# Mutating a minibinder against a mussel Apple domain protein

Target, an Apple domain-containing protein from Mytilus galloprovincialis: MKLFRGKMLDESRIMNFKMPTLYQCATLCLSIQPCMSINFHRGQNMCVINDKADHGQLTTDSSGDYIERKDMPKDLNNGDCETDTCNEKEICIDNDDDTHSCIASEY

Starting binder, 83 residues: GMSIKEAKKLLKDSLENLKKEFPKDKDIQKLVKEIEKIVKNSKTVDELVKEIKKALKKAPKSSSKLIIVIPFIKLNVKYIASN

Predicted starting complex, target first:
């Protein structure tokens, strides 16, 4: 897992979620197809879902961790949805019966 | 394991997060209100988990924001069930 400690990607967030750990933030990112990278802010328990990945444009944030979707451990996702389950313009949702649905999305 | 009190606090904090992030999204606010009712009425962690899973199964999957929010709620439920 390639982690950029003390860094964040600015101005690419699509949403924020509170959660206790970086691993939960990465797990969420793998469940959200538009997610390309995350910032996790340890002091705030804040998971930032970004729609871009660009480790060349990081800014300093002493409590922050930055990781790109492609560098996340794939075994974090236990559902029926994986990174390539749906088409590029679709979002994968796990159903309750251990199947999945692909929903068209404009991201 | 996680007590019912701890599980309810986690969910209440997560629901407040969703209210602040999506204050004008009627579909998200409707789901949040439904889950708040489940949190208030559930007496055990097992009941809380079961009732939230039922609510997520019935949530419409046509809203692009709900299809992102539902994985967040599922992640919280999984964390509660595992701890």
């Amino acid at each position: 897992m390639k982690l950029f400690r003390g860094k964040m990607l600015d101005e690419s967030r699509i949403m924020n979620f509170k959660m206790p750990t970086l691993y939960q933030c990465a797990t969420l990112c793998l469940s959200i197809q538009p997610c390309m990278s995350i910032n996790f802010h340890r002091g705030q328990n804040m998971c930032v879902i970004n729609d871009k990945a660009d480790h060349g444009q990081l800014t300093t944030d002493s409590s922050g961790d930055y990781i790109e979707r492609k560098d996340m451990p794939k075994d974090l996702n236990n559902g029926d949805c994986e990174t390539d389950t749906c088409n590029e313009k679709e979002i994968c949702i796990d159903n309750d019966d251990d199947t999945h649905s692909c929903i068209a999305s404009e991201y | 394991g996680m007590s019912i009190k701890e599980a309810k606090k986690l969910l209440k904090d997560s629901l407040e997060n969703l209210k602040k992030e999506f204050p004008k999204d009627k579909d998200i606010q409707k789901l949040v209100k439904e889950i708040e009712k489940i949190v208030k009425n559930s007496k055990t962690v097992d009941e809380l988990v079961k009732e939230i899973k039922k609510a997520l199964k019935k949530a419409p999957k046509s809203s692009s924001k709900l299809i992102i929010v539902i994985p967040f709620i599922k992640l919280n439920v999984k964390y509660i069930a595992s701890n």

The target's site combines a strand carrying Met15, Phe17 and Lys18, a helix carrying Gln24 and Leu28, and a hydrophobic patch around Ile91 and Ile93. The binder meets it mainly with helices 1 and 4. All structures and binding outcomes here are computed, and none is measured in the lab.

Each round mutates the parent, the best design so far, which stays in place unless a variant beats it.

## Round 1: Asn17 to His

Problem: True or false: with Asn17 to His, the binder is predicted to bind less well than the parent.

Solution: True, predicted binding is weaker. Asn17, in binder helix 1, rests against target Phe17 and hydrogen-bonds to the Lys18 backbone. The histidine variant has no reliable placement, perhaps because a ring fits poorly beside this strand.

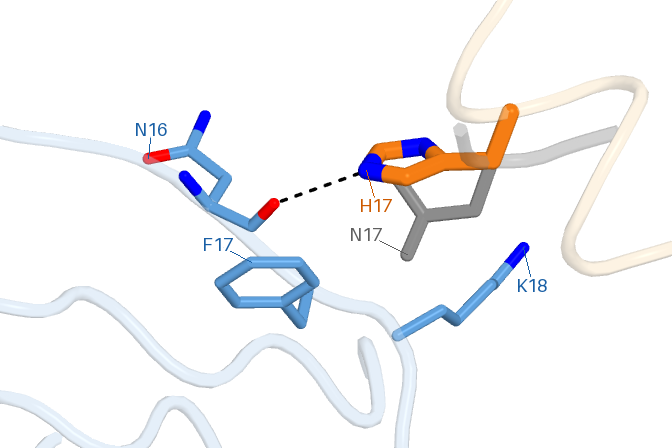
Asn17 to His near target Asn16, Phe17 and Lys18, with the old side chain gray, the new one orange and target residues blue. In every panel, a dashed line is a polar contact in that particular model; some don't hold up in repeat predictions, and the text doesn't count them.

## Round 2: Asn17 to Gln

Problem: Does the Asn17 to Gln variant hold the target more tightly?

Solution: Seemingly not; its predicted grip stays similar. Glutamine still touches target Phe17, but its backbone partner changes from Lys18 to Asn16. The longer amide apparently does much the same job.

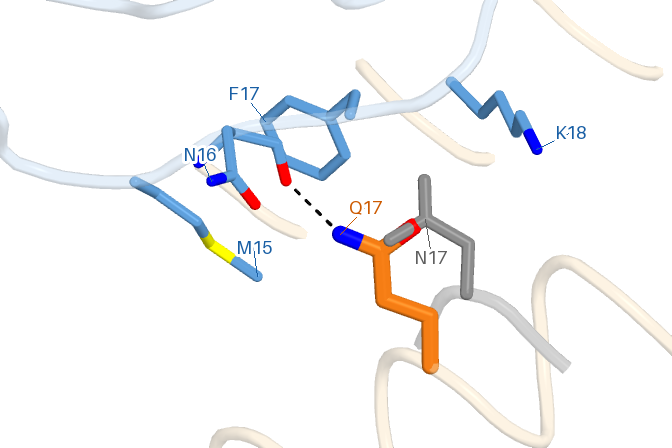
Asn17 to Gln beside target Asn16, Phe17 and Lys18.

## Round 3: Glu21 to Ile

Problem: Tell me whether the Glu21 to Ile variant gains or loses affinity.

Solution: It loses predicted affinity. Binder Glu21, in helix 1, forms a salt bridge with target Arg13. Isoleucine has no charge to offer, which may explain why the complex becomes uncertain.

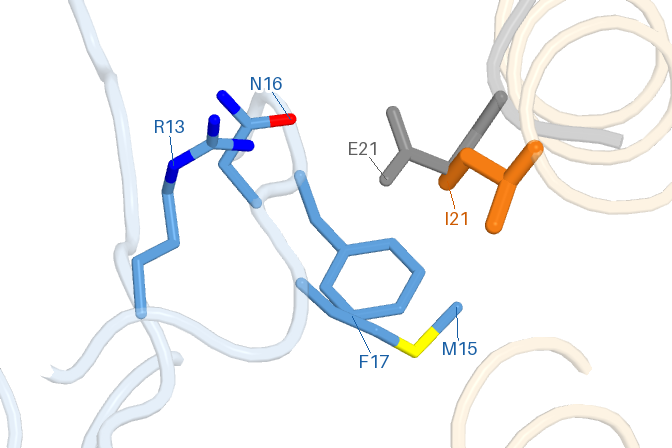
Glu21 to Ile near target Arg13 and Met15.

## Round 4: Glu21 to Trp

Problem: True or false: Glu21 to Trp weakens predicted binding.

Solution: True, it is modelled to bind less well, with no dependable docking arrangement. Tryptophan also gives up the salt bridge to target Arg13, suggesting that hydrophobic bulk cannot replace the acid.

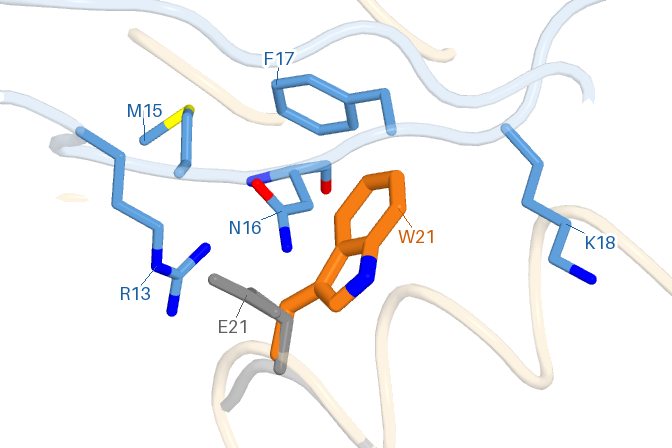
Glu21 to Trp, laid onto the parent's pose, near target Arg13 and Met15.

## Round 5: Ile68 to Thr

Problem: Does Ile68 to Thr give a tighter hold?

Solution: Apparently not; the computed hold is similar. Ile68, in binder helix 4, lies against target Met15, Ile32 and Tyr107. Threonine keeps Met15 and Ile32 and adds Phe17, while binder Ser64 picks up Tyr107. Its similar branched shape may be enough.

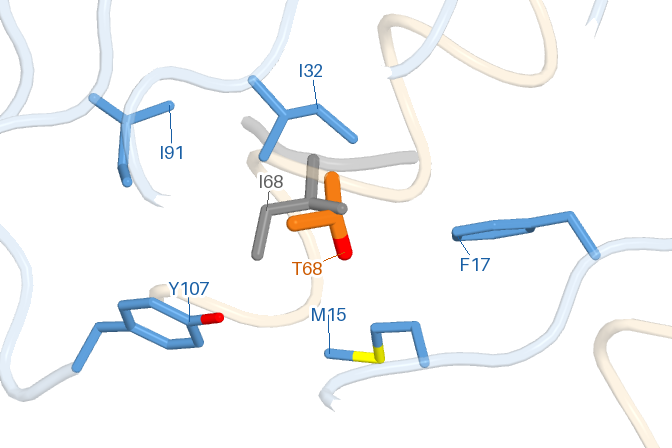
Ile68 to Thr among target Met15, Phe17, Ile32 and Tyr107.

## Round 6: Phe72 to Gln

Problem: Does the Phe72 to Gln variant gain or lose affinity?

Solution: It gains a great deal of predicted affinity and becomes the parent. Phe72, in binder helix 4, nestles against target Phe17, Met19 and Leu28. Glutamine keeps those neighbours and adds a hydrogen bond to the Lys18 backbone. Binder Asn17 switches from that backbone to Asn16's, and binder Leu10 reaches target Pro20. A slim side chain with a polar tip probably suits a spot where hydrophobic surface borders exposed backbone.

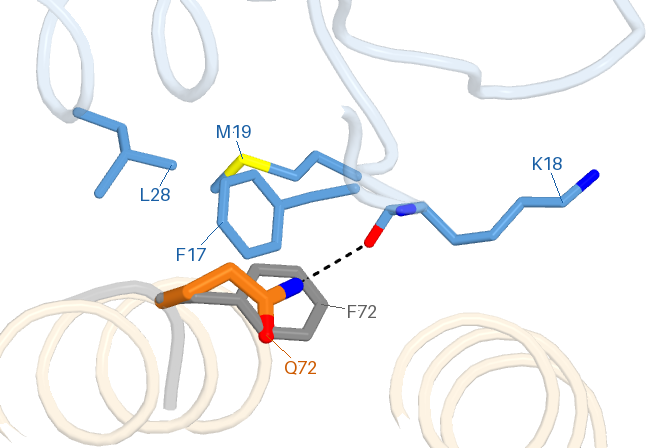
Phe72 to Gln among target Phe17, Lys18, Met19 and Leu28.

## Round 7: Asn17 to Phe

Problem: True or false: Asn17 to Phe lowers predicted affinity.

Solution: True, the predicted affinity falls. Binder Asn17 now hydrogen-bonds to the target's Asn16 backbone and touches Lys18. Phenylalanine spreads across Asn16, Phe17, Lys18 and Met46 but cannot make that bond. Together with histidine and glutamine, it suggests this position prefers an amide to a ring.

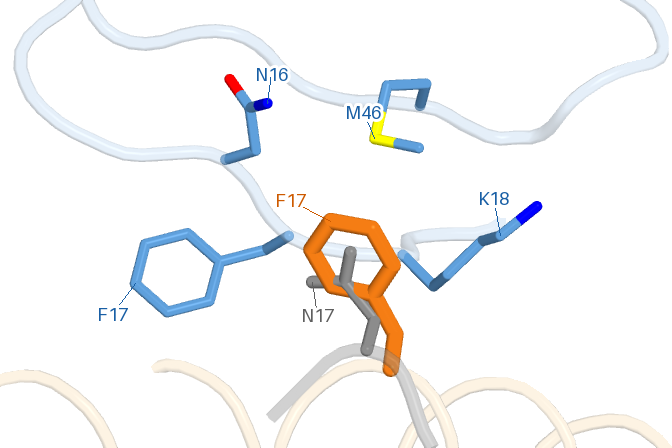
Asn17 to Phe beside target Asn16, Phe17, Lys18 and Met46.

## Round 8: Phe22 to Tyr

Problem: Does the Phe22 to Tyr variant grip more firmly?

Solution: Seemingly not; its predicted grip loosens sharply, and its placement is unreliable. Binder Phe22, in the loop after helix 1, leans on target Phe17. Tyrosine adds only a hydroxyl, which may be costly to bury in hydrophobic surroundings.

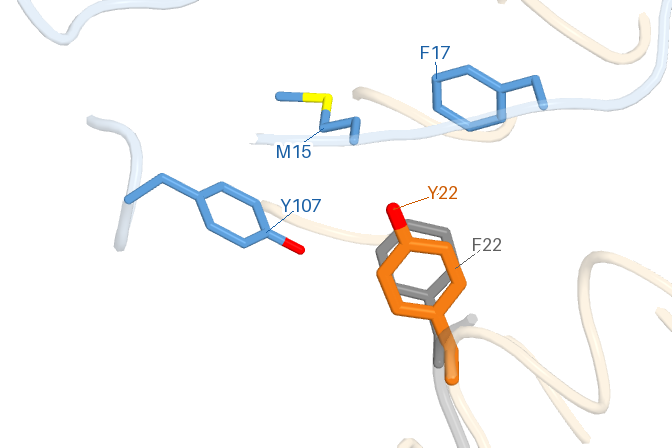
Phe22 to Tyr near target Met15, Phe17 and Tyr107.

## Round 9: Asn76 to His

Problem: Tell me whether Asn76 to His raises or lowers affinity.

Solution: It greatly lowers predicted affinity. Asn76, in binder helix 4, hydrogen-bonds to the target's Lys18 backbone. With histidine no trustworthy complex emerges, possibly because the ring is too large for the space.

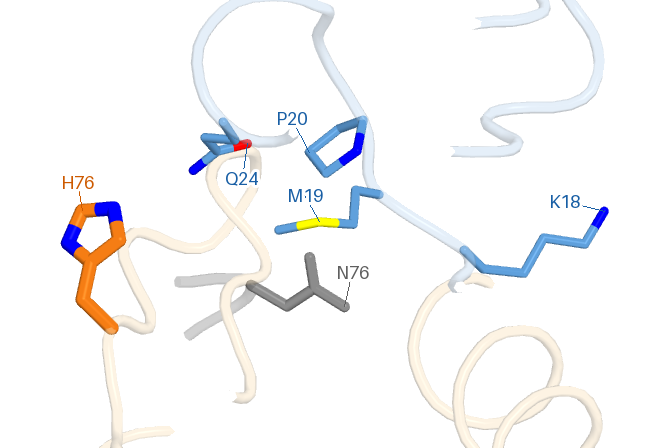
Asn76 to His, laid onto the parent's pose, near target Lys18, Met19 and Pro20.

## Round 10: Tyr79 to Ser

Problem: True or false: with Tyr79 to Ser, predicted binding falls below the parent's.

Solution: True, it is expected to bind far less well. Tyr79, in binder helix 4, covers target Pro20, Thr21 and Gln24. Serine is probably too short to span that surface, and the binder's position becomes uncertain.

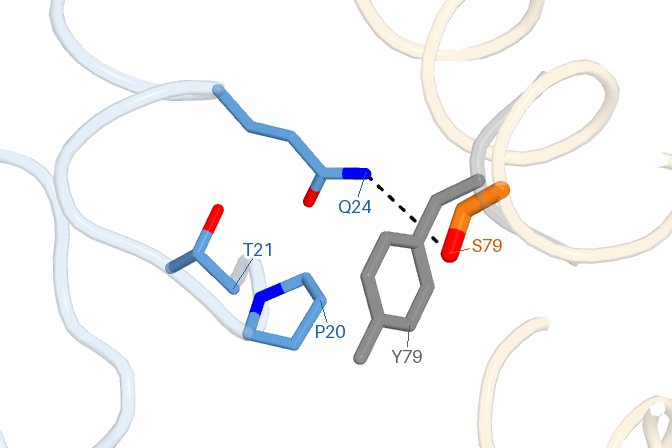
Tyr79 to Ser beside target Pro20, Thr21 and Gln24.

## Round 11: Leu75 to Ile

Problem: Does the Leu75 to Ile variant hold on more tightly?

Solution: Apparently not; its modelled hold is much weaker, with no convincing fit. Leu75, in binder helix 4, sits against target Met19, Thr27 and Leu28. Isoleucine is the same size but branches nearer the backbone, so shape likely matters here beyond hydrophobicity.

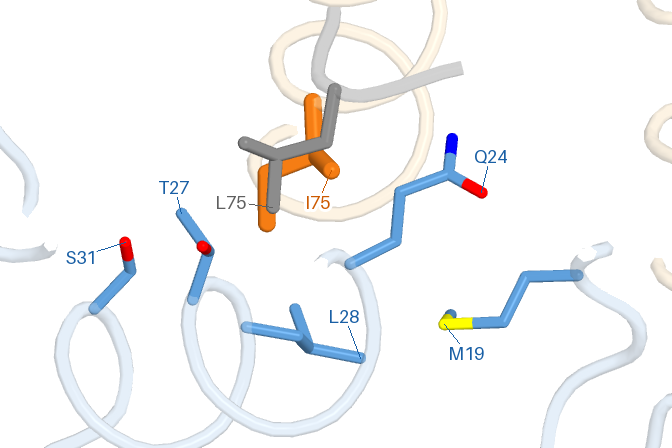
Leu75 to Ile among target Met19, Thr27 and Leu28.

## Round 12: Pro71 to Ile

Problem: Does the Pro71 to Ile variant gain or lose affinity?

Solution: It gains predicted affinity and becomes the parent, retaining Gln72. Pro71, in binder helix 4, only grazes target Leu28 and Ile93. Isoleucine settles against both and reaches Ser31, while binder Ser64 gains a hydrogen bond to the target's Glu106 backbone. Fuller hydrophobic packing is a plausible cause, and removing proline may also steady the helix.

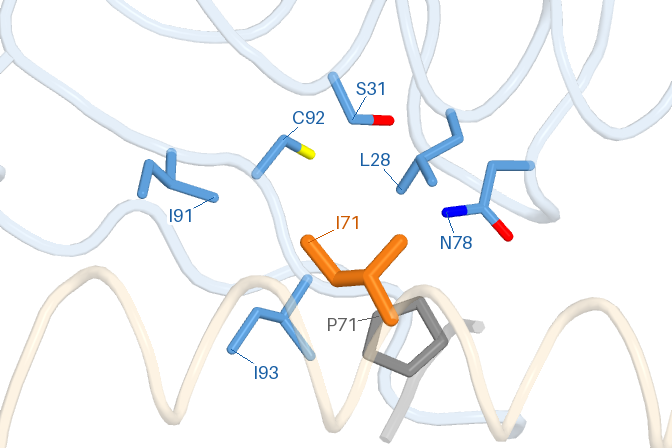
Pro71 to Ile among target Leu28, Ser31 and Ile93.

## Round 13: Ile71 to Val

Problem: True or false: Ile71 to Val weakens predicted binding.

Solution: False; it is predicted to bind about as well. Valine loses target Ser31 but keeps Leu28 and Ile93, suggesting that these hydrophobic partners are the ones that matter. The parent keeps isoleucine.

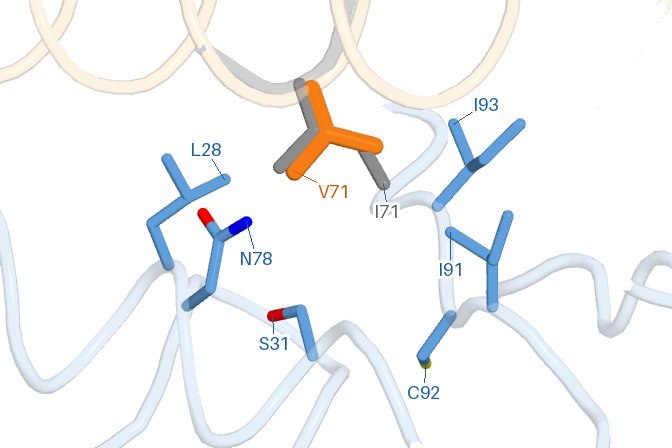
Ile71 to Val among target Leu28, Ser31 and Ile93.

## Round 14: Gln72 to Lys

Problem: Does Gln72 to Lys tighten the binder's grip?

Solution: Seemingly not; the computed grip is far looser, and the binding arrangement is in doubt. Binder Gln72 tucks against target Phe17, Met19 and Leu28 while bonding to the Lys18 backbone. Lysine is also slender, but its charge is probably unwelcome among these hydrophobic residues.

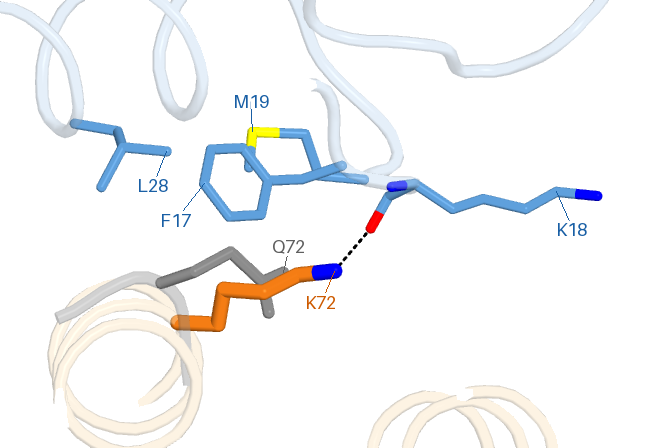
Gln72 to Lys among target Phe17, Lys18, Met19 and Leu28.

## Round 15: Asn76 to Val

Problem: Tell me whether the Asn76 to Val variant gains or loses affinity.

Solution: Neither; predicted affinity is about unchanged. Valine gives up the hydrogen bond to the target's Lys18 backbone and merely brushes Lys18, Pro20 and Gln24. The bond therefore seems dispensable, and histidine's setback more likely reflects its bulk.

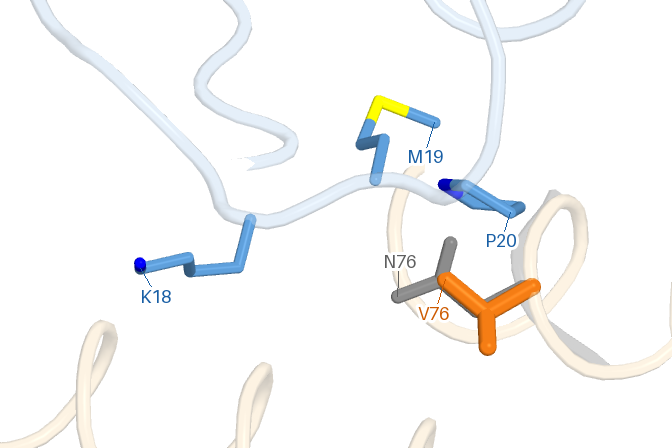
Asn76 to Val near target Lys18, Met19 and Pro20.

## Round 16: Gln72 to Tyr

Problem: True or false: Gln72 to Tyr leaves predicted binding weaker than the parent's.

Solution: True, it is predicted to bind less well. Tyrosine still touches target Phe17 and Met19 and bonds to the Lys18 backbone, but loses Leu28, while binder Leu75 loses Met19. The hydrogen bond alone thus seems insufficient. Comparing phenylalanine, lysine and tyrosine suggests that glutamine benefits from being slim, polar and uncharged at once.

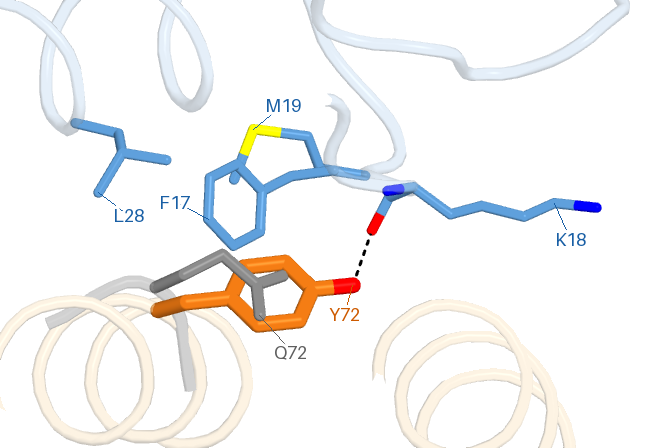
Gln72 to Tyr among target Phe17, Lys18, Met19 and Leu28.

## Round 17: Leu10 to Ala

Problem: Does the Leu10 to Ala variant hold the target more firmly?

Solution: Apparently not; its predicted hold stays similar. Leu10, in binder helix 1, touches target Pro20, whereas alanine makes no lasting contact with the target. That contact seems to contribute little.

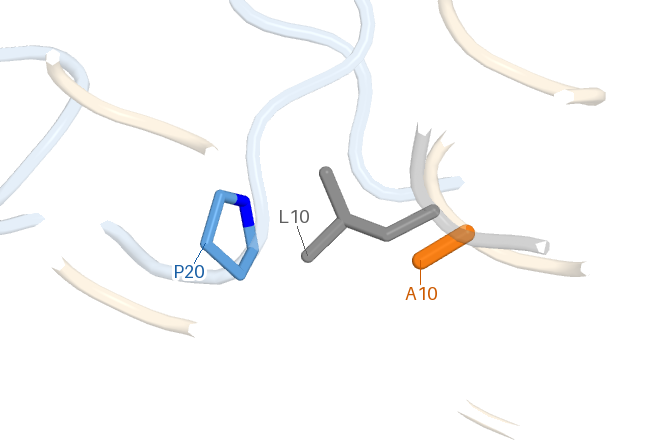
Leu10 to Ala near target Pro20.

## Round 18: Ser64 to Tyr

Problem: Does Ser64 to Tyr add affinity or cost it?

Solution: Neither; computed affinity stays about level. Ser64, in binder helix 4, hydrogen-bonds to the target's Glu106 backbone. Tyrosine trades that for contact with Pro34, Ile91, Ser105 and Tyr107, and the new surface may simply offset the lost bond.

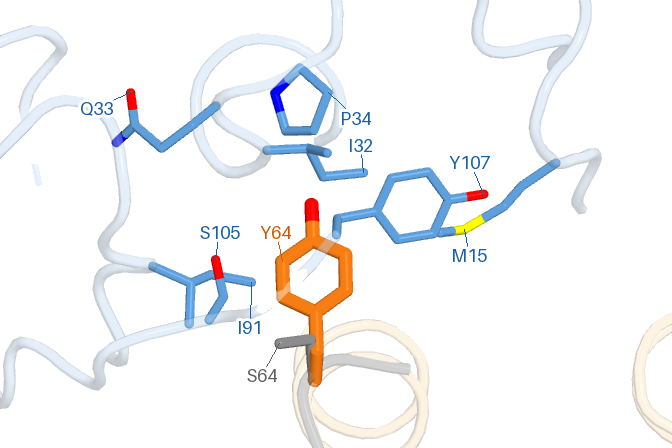
Ser64 to Tyr near target Pro34, Ile91, Ser105 and Tyr107.

## The final design

The best design carries Phe72 to Gln and Pro71 to Ile. It is predicted to bind far better than the starting binder, with a confidently modelled interface.

Final binder: GMSIKEAKKLLKDSLENLKKEFPKDKDIQKLVKEIEKIVKNSKTVDELVKEIKKALKKAPKSSSKLIIVIIQIKLNVKYIASN

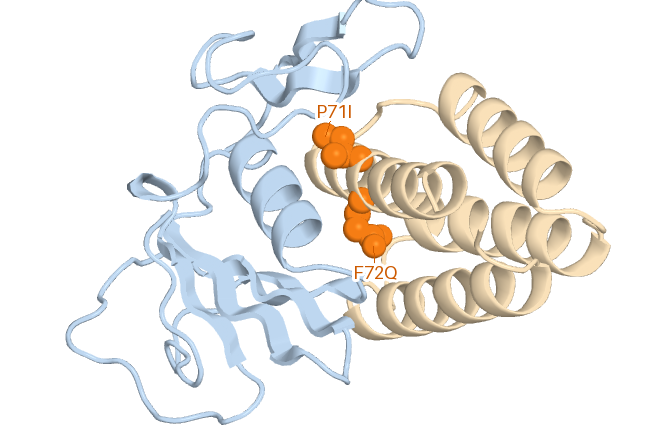
The whole final complex, with the target pale blue, the binder pale orange and the side chains that differ from the start as orange spheres.

## What this target wants from a binder

The predictions favor an interface built on binder helix 4. Position 72 is best as glutamine, lying against target Phe17, Met19 and Leu28 while bonding to the Lys18 backbone. Position 71 suits isoleucine or valine against target Leu28 and Ile93. Binder Leu75 appears to need its particular shape, and Tyr79 its broad cover of target Pro20, Thr21 and Gln24.

In and just after helix 1, the predictions favor an amide at binder position 17, glutamate at 21 facing target Arg13, and phenylalanine at 22 against target Phe17. There is more latitude elsewhere: Ala10, Tyr64, Thr68 and Val76 in the binder each leave predicted binding similar.

The changes to avoid, by these predictions, are rings at binder positions 17 and 72, lysine at 72, hydrophobic replacements for Glu21, tyrosine at 22, isoleucine at 75, histidine at 76 and serine at 79.